The target is a DUF3421 domain-containing protein from the beetle Asbolus verrucosus, and the binder is a nanobody.

Target sequence: MEVKVPGYGVSTINRLIKLLCTHEIARFSWMRTNAENFHADMINKHPVVGGYDHVENKGVMNIGRVMYQGILKIGNVAAYYSENVRLYFPHNDQEKNTRVYEVLIYDKSPLYLSKLV

Starting nanobody, numbered sequentially along the chain: EVQLVESGGGLVQPGGSLRLSCAASGSKISDYSNAWYRQAPGKGRELVAGIDFDGNIKYADSVKGRFTISRDNAKNTLYLQMNSLRPEDTAVYYCAFSDFSDFDADDFKYWGQGTLVTVSS

This is the structural model for those sequences.
Amino acid sequence: MEVKVPGYGVSTINRLIKLLCTHEIARFSWMRTNAENFHADMINKHPVVGGYDHVENKGVMNIGRVMYQGILKIGNVAAYYSENVRLYFPHNDQEKNTRVYEVLIYDKSPLYLSKLV
Amino acid sequence: EVQLVESGGGLVQPGGSLRLSCAASGSKISDYSNAWYRQAPGKGRELVAGIDFDGNIKYADSVKGRFTISRDNAKNTLYLQMNSLRPEDTAVYYCAFSDFSDFDADDFKYWGQGTLVTVSS
Repeated sequence: MEVKVPGYGVSTINRLIKLLCTHEIARFSWMRTNAENFHADMINKHPVVGGYDHVENKGVMNIGRVMYQGILKIGNVAAYYSENVRLYFPHNDQEKNTRVYEVLIYDKSPLYLSKLV
Repeated sequence: EVQLVESGGGLVQPGGSLRLSCAASGSKISDYSNAWYRQAPGKGRELVAGIDFDGNIKYADSVKGRFTISRDNAKNTLYLQMNSLRPEDTAVYYCAFSDFSDFDADDFKYWGQGTLVTVSS
């Protein structure tokens, strides 16, 4: 399934769809962060790679979300920037960005599953 | 945590000039999109001018060539230089900051109390 959005590569959307369909969905969570603190907040975290910046060939992007005008938006976190890391998302055929958002984190700990039992 | 205080409003004759200031505290002005909005009596709030955090500037058509938005990051202050003022510019002027990269008023989370500008002979 392909979803075409401004400024985003097809592989980013397809990767998100694959992750959401896994039987291990309980290992994924959303972590609140912002453009100024992204890299510090990601120390000892495993943010999910959503794709590669096909437009500028700049590097790896993570998966993020934000509530925008009452609609939950999924987009790319431009983690290849050393600072001011923003979430980019589509809205009405335009690319928007935000400084405050949630990033998708994968929990690799085996202890998480034992708490569900 | 972000607090915005406008100043510089007042009474001025048509053709005159005013400079509005918006002093920000609690966060850096450059981390946000910044805008001036105005509201005339009995009318809705409208965008006057904005600068997003990428530095893109937008003006309302009614003020292009007369008004200039700027910011001083060292003073953490947003400015609106208003020249060639007209009676239809009479309004309460608000500064506003947004986490988002556009100038839809609904996306602006932080607002000042406003400063009145009256243009009258």

All structures here are computed models, and every change in binding is a structure predictor's rating of that mutant's interface, not a measurement.

The first mutant carried p.Asp99Glu in CDR3, the longest of the nanobody's three binding loops. Asp99 formed a salt bridge and paired backbone hydrogen bonds with target Arg99, and its backbone also bonded to target Thr98. The mutant ranked far lower than the starting design, which stayed the running best. Glu99 had no reliably modelled position, so its contacts could not be read. Glutamate keeps the charge but is longer, so the site probably has little room for extra length.

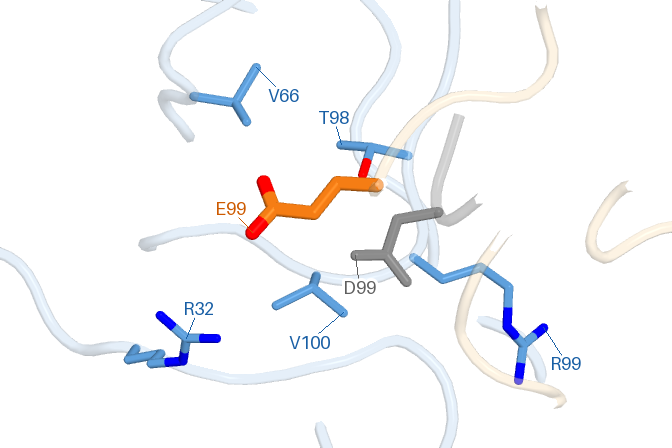
Close-up of p.Asp99Glu, with target residues Thr98, Arg99 and Val100 among those drawn; the old side chain is gray, the new one orange and the target blue. Dashes in these pictures mark polar contacts in a single prediction; some don't hold up in repeat predictions, and the text doesn't count them.

Next came p.Asp31Arg in CDR1. Asp31 lay against target Glu36, a residue of the same charge, while its backbone hydrogen-bonded to target Arg86. With arginine there, the modelled interaction got stronger, and the mutant became the running best. Arg31 still touched Glu36 and kept the backbone bond to Arg86. The likely gain was the end of the repulsion between two negative charges.

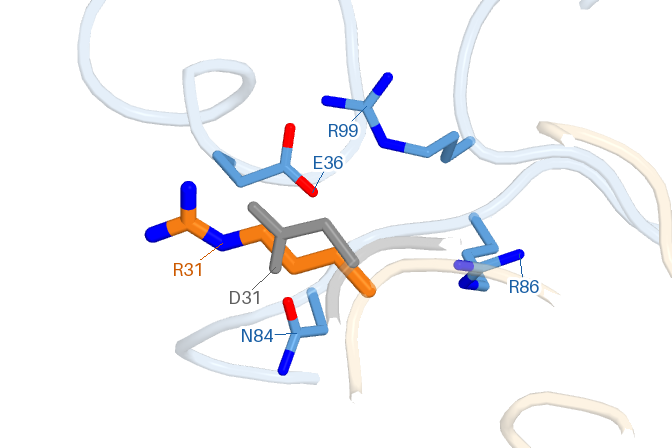
Close-up of p.Asp31Arg beside target residues Glu36, Asn84, Arg86 and Arg99.

On the Arg31 background, p.Asp99Ser replaced the same CDR3 aspartate, which still held target Arg99 by salt bridge and backbone bonds and target Thr98 by a backbone bond. This mutant ranked far lower, and the running best was unchanged. Ser99 could not be placed with confidence either. Serine is small and polar but uncharged, so the loss of the negative charge facing Arg99 is a plausible cause.

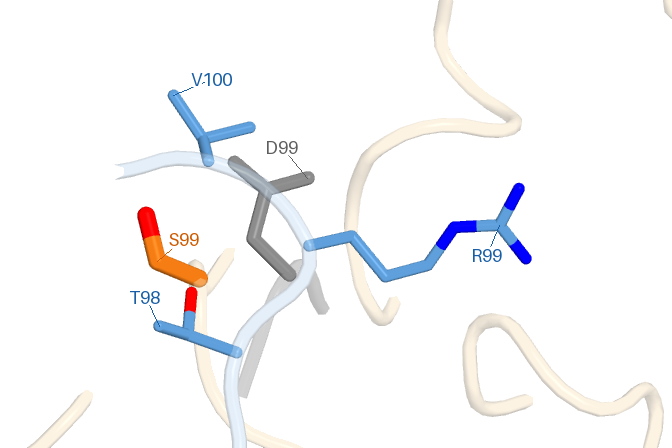
Close-up of p.Asp99Ser beside target residues Thr98, Arg99 and Val100.

The mutation p.Asp54His was in CDR2, where Asp54 hydrogen-bonded to target Asn97. The mutant ranked level with the running best and was not carried forward. His54 lost that bond and made only slight contact with target Tyr88, while the nanobody's Asp99 touched target Arg99 less closely. The bond to Asn97 therefore seemed to contribute little to the prediction.

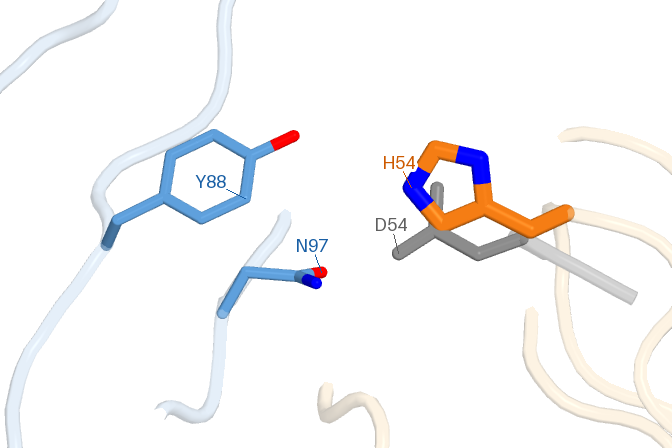
Close-up of p.Asp54His beside target residues Tyr88 and Asn97.

In CDR1, p.Tyr32Glu replaced a tyrosine whose ring lay against target Arg99. The modelled interaction got much weaker, and the running best stood. Glu32 hardly met Arg99, although Arg31 gained a backbone bond to that residue and Asp99 a contact with target Val100. An opposite charge might have been expected to suit Arg99, but it apparently did not make up for the lost aromatic surface.

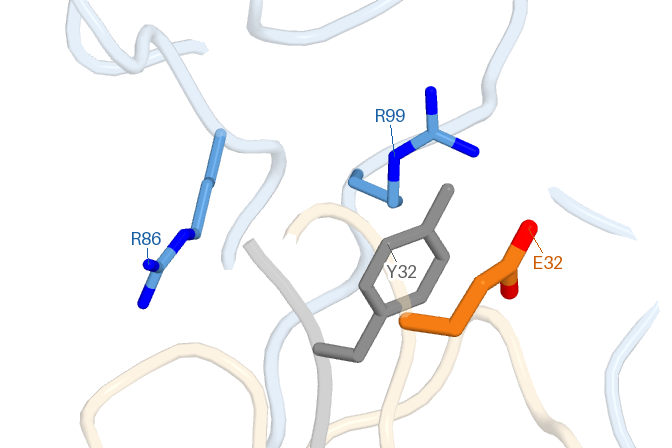
Close-up of p.Tyr32Glu beside target residues Arg86 and Arg99.

Attention then moved to Phe100 in CDR3, which sat among target Val66, Tyr68, Phe89 and Thr98. The mutation was p.Phe100Asn. The mutant ranked lower, though not drastically so, and was dropped. Asn100 kept its contact with Tyr68 and hydrogen-bonded to Thr98, but no longer reached Val66 or Phe89, and the salt bridge between the nanobody's Asp102 and target Lys96 was lost too. A polar side chain probably suits this largely hydrophobic patch poorly.

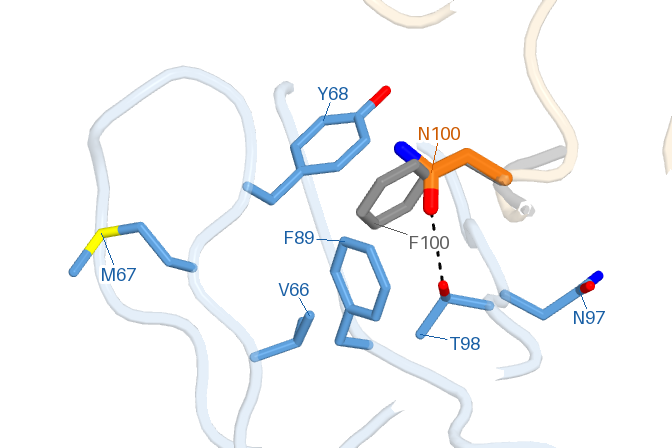
Close-up of p.Phe100Asn, with target residues Val66, Tyr68, Phe89 and Thr98 among those drawn.

The same phenylalanine, with the same four neighbors on the target, was next changed by p.Phe100Val. The predicted interaction was essentially unchanged, and the running best stayed in place. Val100 touched only Tyr68, while the neighboring Ser101 gained a hydrogen bond to target Asn97. Valine is smaller but still hydrophobic, which may be why the lost contacts cost so little.

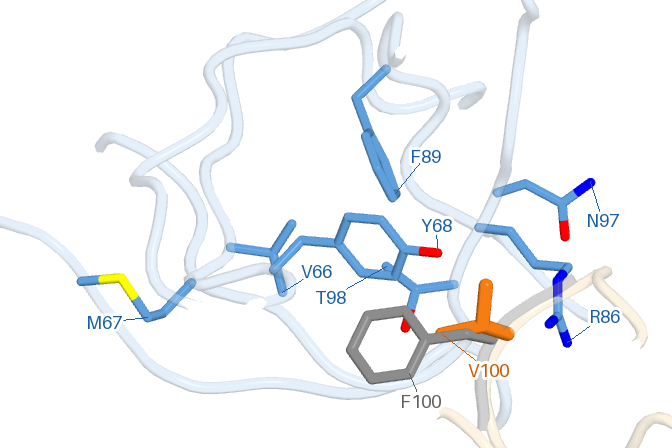
Close-up of p.Phe100Val, with target residues Val66, Tyr68, Phe89 and Thr98 among those drawn.

In CDR2, p.Phe53Tyr added a hydroxyl group to a ring that rested on target Arg86. The mutant was on a par with the running best and did not replace it. On paper it had gained a good deal: Tyr53 touched Arg86 and Arg99 and hydrogen-bonded to Asn97, including its backbone, and the nanobody's Asp54 formed a salt bridge with Arg86. Why none of this improved the ranking is not clear from the contacts.

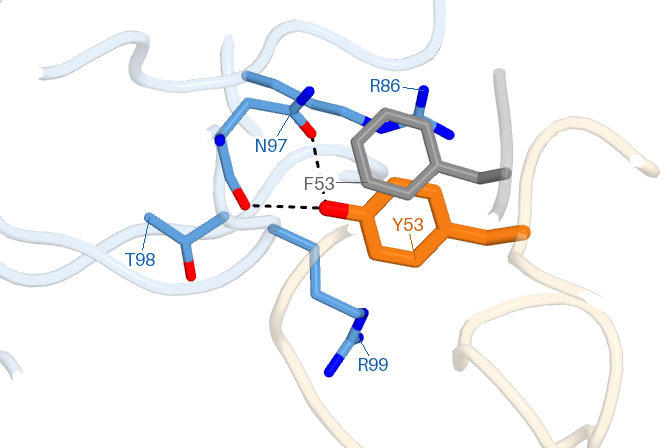
Close-up of p.Phe53Tyr beside target residues Arg86, Asn97, Thr98 and Arg99.

A third mutation at Asp99, p.Asp99Ile, put a hydrophobic side chain where the aspartate had its salt bridge and backbone bonds to target Arg99. It ranked far lower, leaving the running best as it was. Ile99 kept the backbone bond to Thr98 and met Val100, but the bonds to Arg99 were gone and the whole modelled pose shifted, with Arg31, Tyr32 and Ser101 all losing contacts. An uncharged, greasy side chain is a poor partner for an arginine.

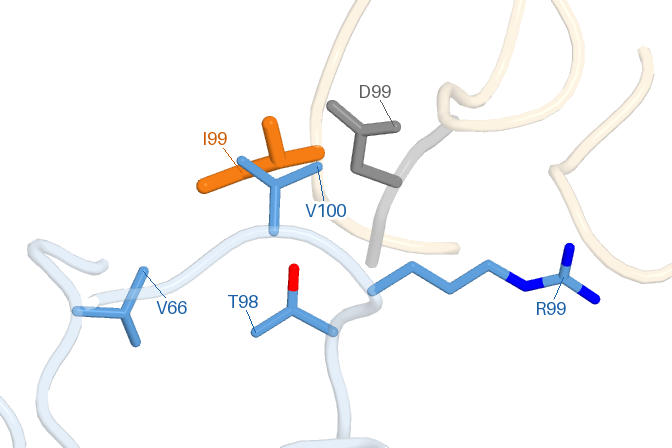
Close-up of p.Asp99Ile beside target residues Val66, Thr98, Arg99 and Val100.

With p.Tyr32Trp, the CDR1 tyrosine lying on target Arg99 gave way to a larger aromatic residue. The modelled interaction got weaker, and the mutant was set aside. Trp32 still covered Arg99, and Phe53 and Asp54 gained contacts with target Arg99 and Arg86, but Asp102 lost its hydrogen bond to target Tyr68. The bulk of tryptophan may have disturbed the fit, even with the aromatic contact kept.

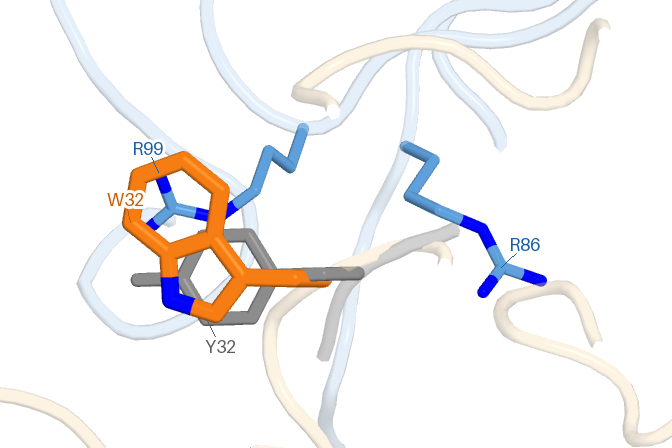
Close-up of p.Tyr32Trp beside target residues Arg86 and Arg99.

Near the end of CDR3, p.Asp107Asn swapped an acid for its neutral amide. Asp107 had hydrogen-bonded to target Tyr68 and Gln69 and rested on Tyr68. The mutant ranked higher and became the running best, now carrying Arg31 and Asn107. Asn107 kept both hydrogen bonds and lay closer against Gln69, and Asp54 now formed a salt bridge with target Arg86. Since Tyr68 and Gln69 are both uncharged, an amide probably suits them better than a negative charge.

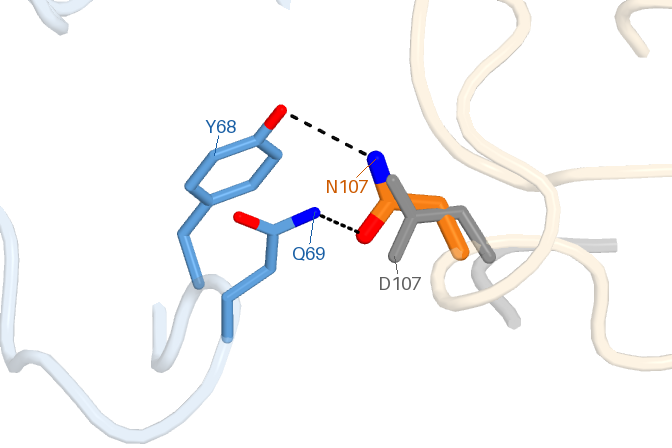
Close-up of p.Asp107Asn beside target residues Tyr68 and Gln69.

The mutation p.Ser30Lys followed in CDR1, at a serine with no lasting contact with the target. The ranking hardly moved, and the running best was kept. Lys30 made no lasting contact either, which fits a position outside the interface.

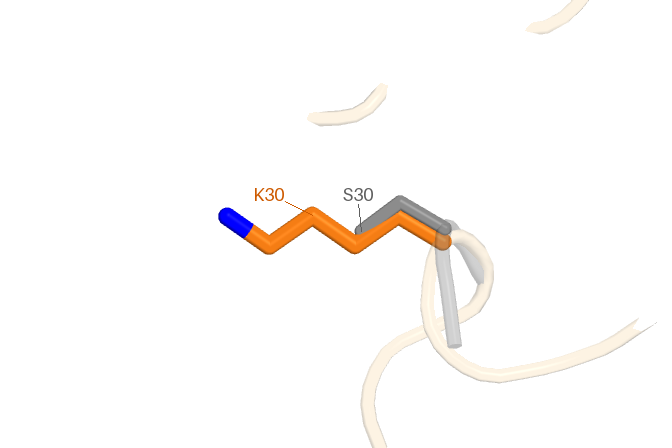
Close-up of p.Ser30Lys, with no target residue near enough to be drawn.

On the Asn107 background, p.Phe53Tyr was modelled again, this time with Phe53 touching target Arg86, Asn97 and Arg99. Once more the mutant neither gained nor lost rank, and it was not adopted. Tyr53 kept all three contacts and added hydrogen bonds to Asn97, including its backbone. The added bonds may simply have offset the cost of burying a polar group.

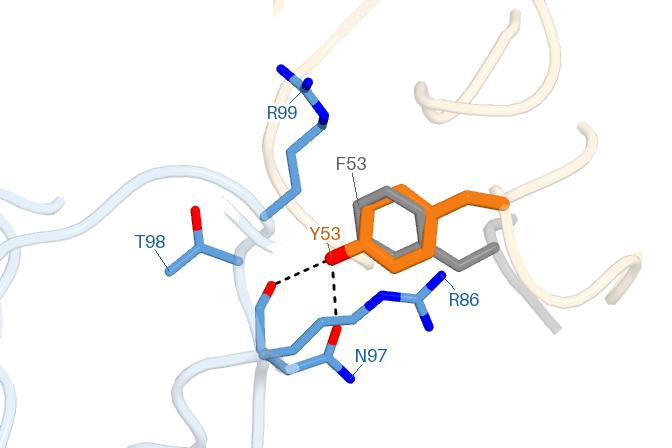
Close-up of p.Phe53Tyr on the Asn107 background, beside target residues Arg86, Asn97, Thr98 and Arg99.

The CDR3 mutation p.Ser101Leu removed a small side chain that hydrogen-bonded to the backbone of target Asn97, next to a backbone-to-backbone bond with the same residue. The modelled interaction got far weaker, and the running best held. Leu101 kept the backbone pairing but not the side-chain bond, and Asp102 and Asn107 lost contacts with target Lys96 and Gln69. Leucine cannot make the lost bond, and its bulk may have pushed the neighbors away.

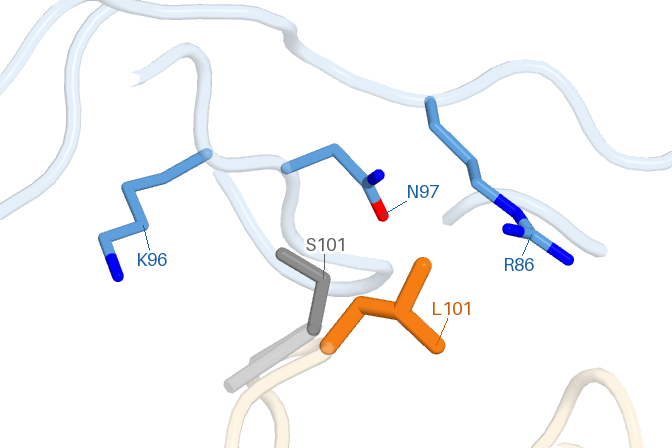
Close-up of p.Ser101Leu beside target residues Arg86, Lys96 and Asn97.

Back in CDR2, p.Asp54Gln replaced the aspartate that now formed a salt bridge with target Arg86. The mutant ranked higher and became the running best, with Arg31, Gln54 and Asn107. Gln54 itself made no lasting contact. Elsewhere, Tyr32 gained a hydrogen bond to target Arg99 and Arg31's backbone bonded to Arg86 instead of Arg99, but Phe53 lost its contact with Arg99 and Asp99 its backbone bond to Thr98. This mixed set of changes does not explain the improvement.

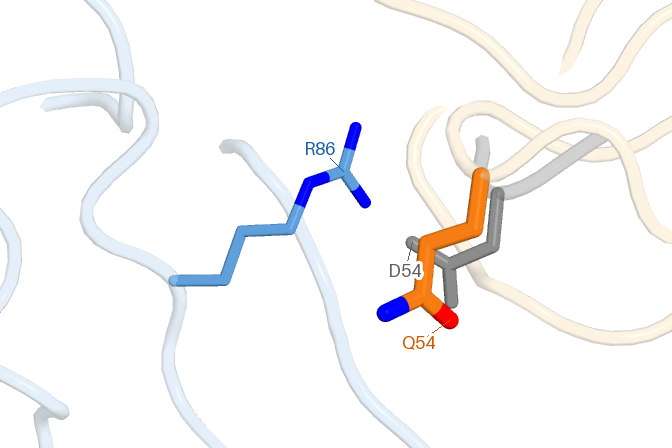
Close-up of p.Asp54Gln beside target residue Arg86.

The mutation p.Arg31Tyr then tested the CDR1 arginine that touched target Glu36 and bonded through its backbone to Arg86. The two versions ranked about equally, so Arg31 stayed. Tyr31 kept both interactions and also touched target Asn84 and Arg99. A positive charge therefore seems optional here, and the earlier gain at this position is more likely to have come from removing the aspartate.

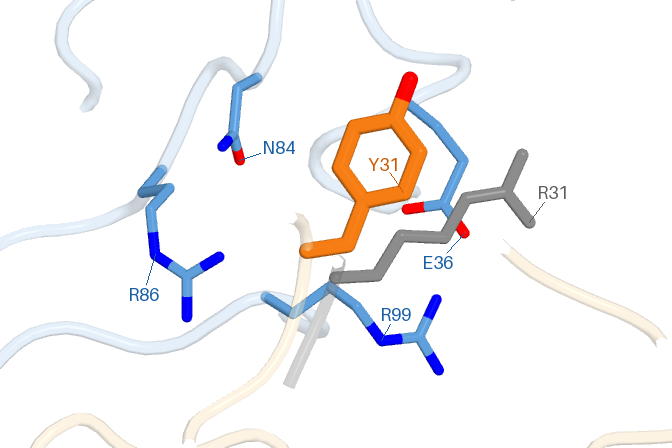
Close-up of p.Arg31Tyr beside target residues Glu36, Asn84, Arg86 and Arg99.

On the Gln54 background, p.Ser30Lys was modelled a second time, again at a serine without lasting target contact. The outcome was again neutral, and the running best did not change. Lys30 still found no partner on the target.

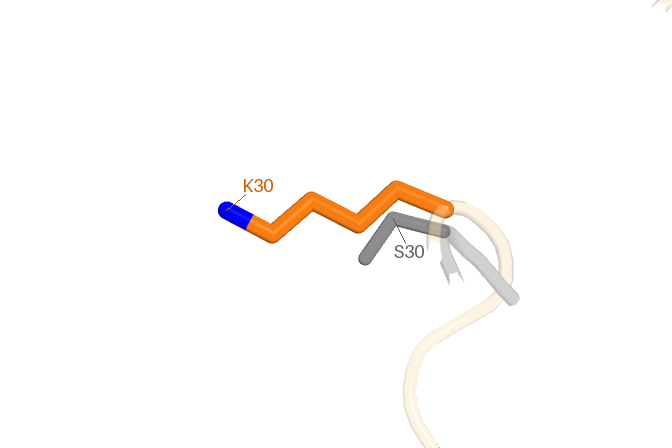
Close-up of p.Ser30Lys on the Gln54 background, with no target residue near enough to be drawn.

With p.Tyr32Ile, the CDR1 tyrosine that both covered target Arg99 and hydrogen-bonded to it became a branched aliphatic residue. The mutant dropped far down the ranking and was discarded. Ile32 made only marginal contact with Arg99. Isoleucine has neither the aromatic ring nor the hydroxyl, and losing both probably accounts for the drop.

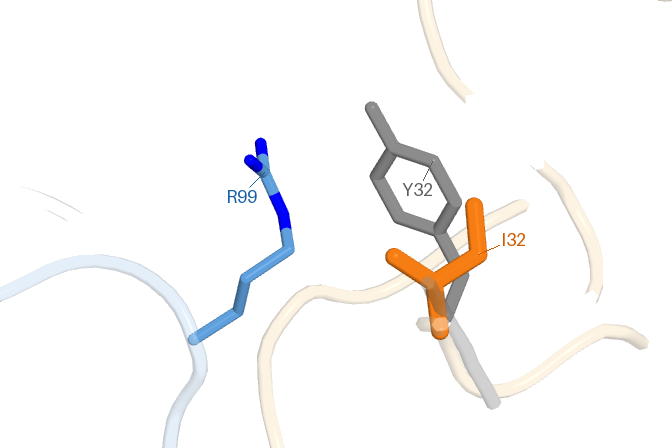
Close-up of p.Tyr32Ile beside target residue Arg99.

The last mutant, p.Phe100Thr, returned to the CDR3 phenylalanine among target Val66, Tyr68, Phe89 and Thr98. The modelled interaction became much weaker, so the running best stood. Thr100 touched only Tyr68, and Asn107 lost its hydrogen bond to Gln69. Threonine is close to valine in size but more polar, so hydrophobic character appears to matter more here than bulk.

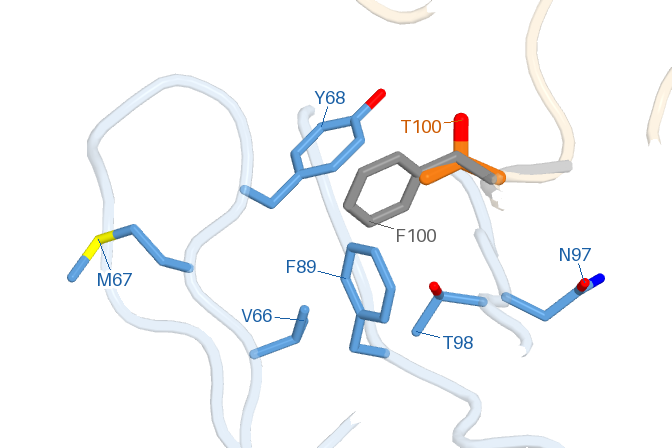
Close-up of p.Phe100Thr, with target residues Val66, Tyr68, Phe89 and Thr98 among those drawn.

The overall best was therefore the mutant with p.Asp31Arg/p.Asp54Gln/p.Asp107Asn, which ranked far higher than the starting design and had a confidently predicted interface.

Final nanobody sequence: EVQLVESGGGLVQPGGSLRLSCAASGSKISRYSNAWYRQAPGKGRELVAGIDFQGNIKYADSVKGRFTISRDNAKNTLYLQMNSLRPEDTAVYYCAFSDFSDFDADNFKYWGQGTLVTVSS

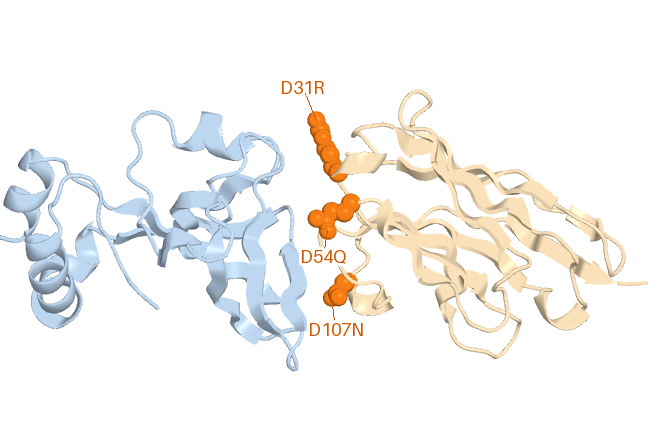
The whole final complex, with the target in pale blue, the nanobody in pale orange and the side chains that differ from the start as orange spheres.

For this target, the predictions favor a nanobody held mainly by CDR3, with support from CDR1. Position 99 needs aspartate to face target Arg99; a longer acid, a small polar residue and a hydrophobic one all ranked far lower. Position 100 needs a hydrophobic side chain against Val66, Tyr68 and Phe89: phenylalanine and valine ranked alike, and polar replacements fell. Position 101 favors a small serine that can bond to the backbone of Asn97, though leucine was the only alternative modelled. Position 32 calls for an aromatic residue over Arg99, with tyrosine ahead of tryptophan.

Negative charge helped only in the right places. Replacing aspartate was favorable at position 31, beside Glu36, and at position 107, beside uncharged Tyr68 and Gln69. It also helped at position 54 when glutamine came in, though histidine had made no difference on an earlier background and the reason remains open. Asp102 and Asp104, which contact Lys96 and Gln69 in the final model, were never varied, so their importance is untested. Position 53 accepted phenylalanine or tyrosine equally, and position 30 seemed to lie outside the interface. What to avoid, on these predictions, is an acid beside Glu36, a polar residue at position 100, the loss of the aromatic ring at position 32 and any of the tested replacements for Asp99.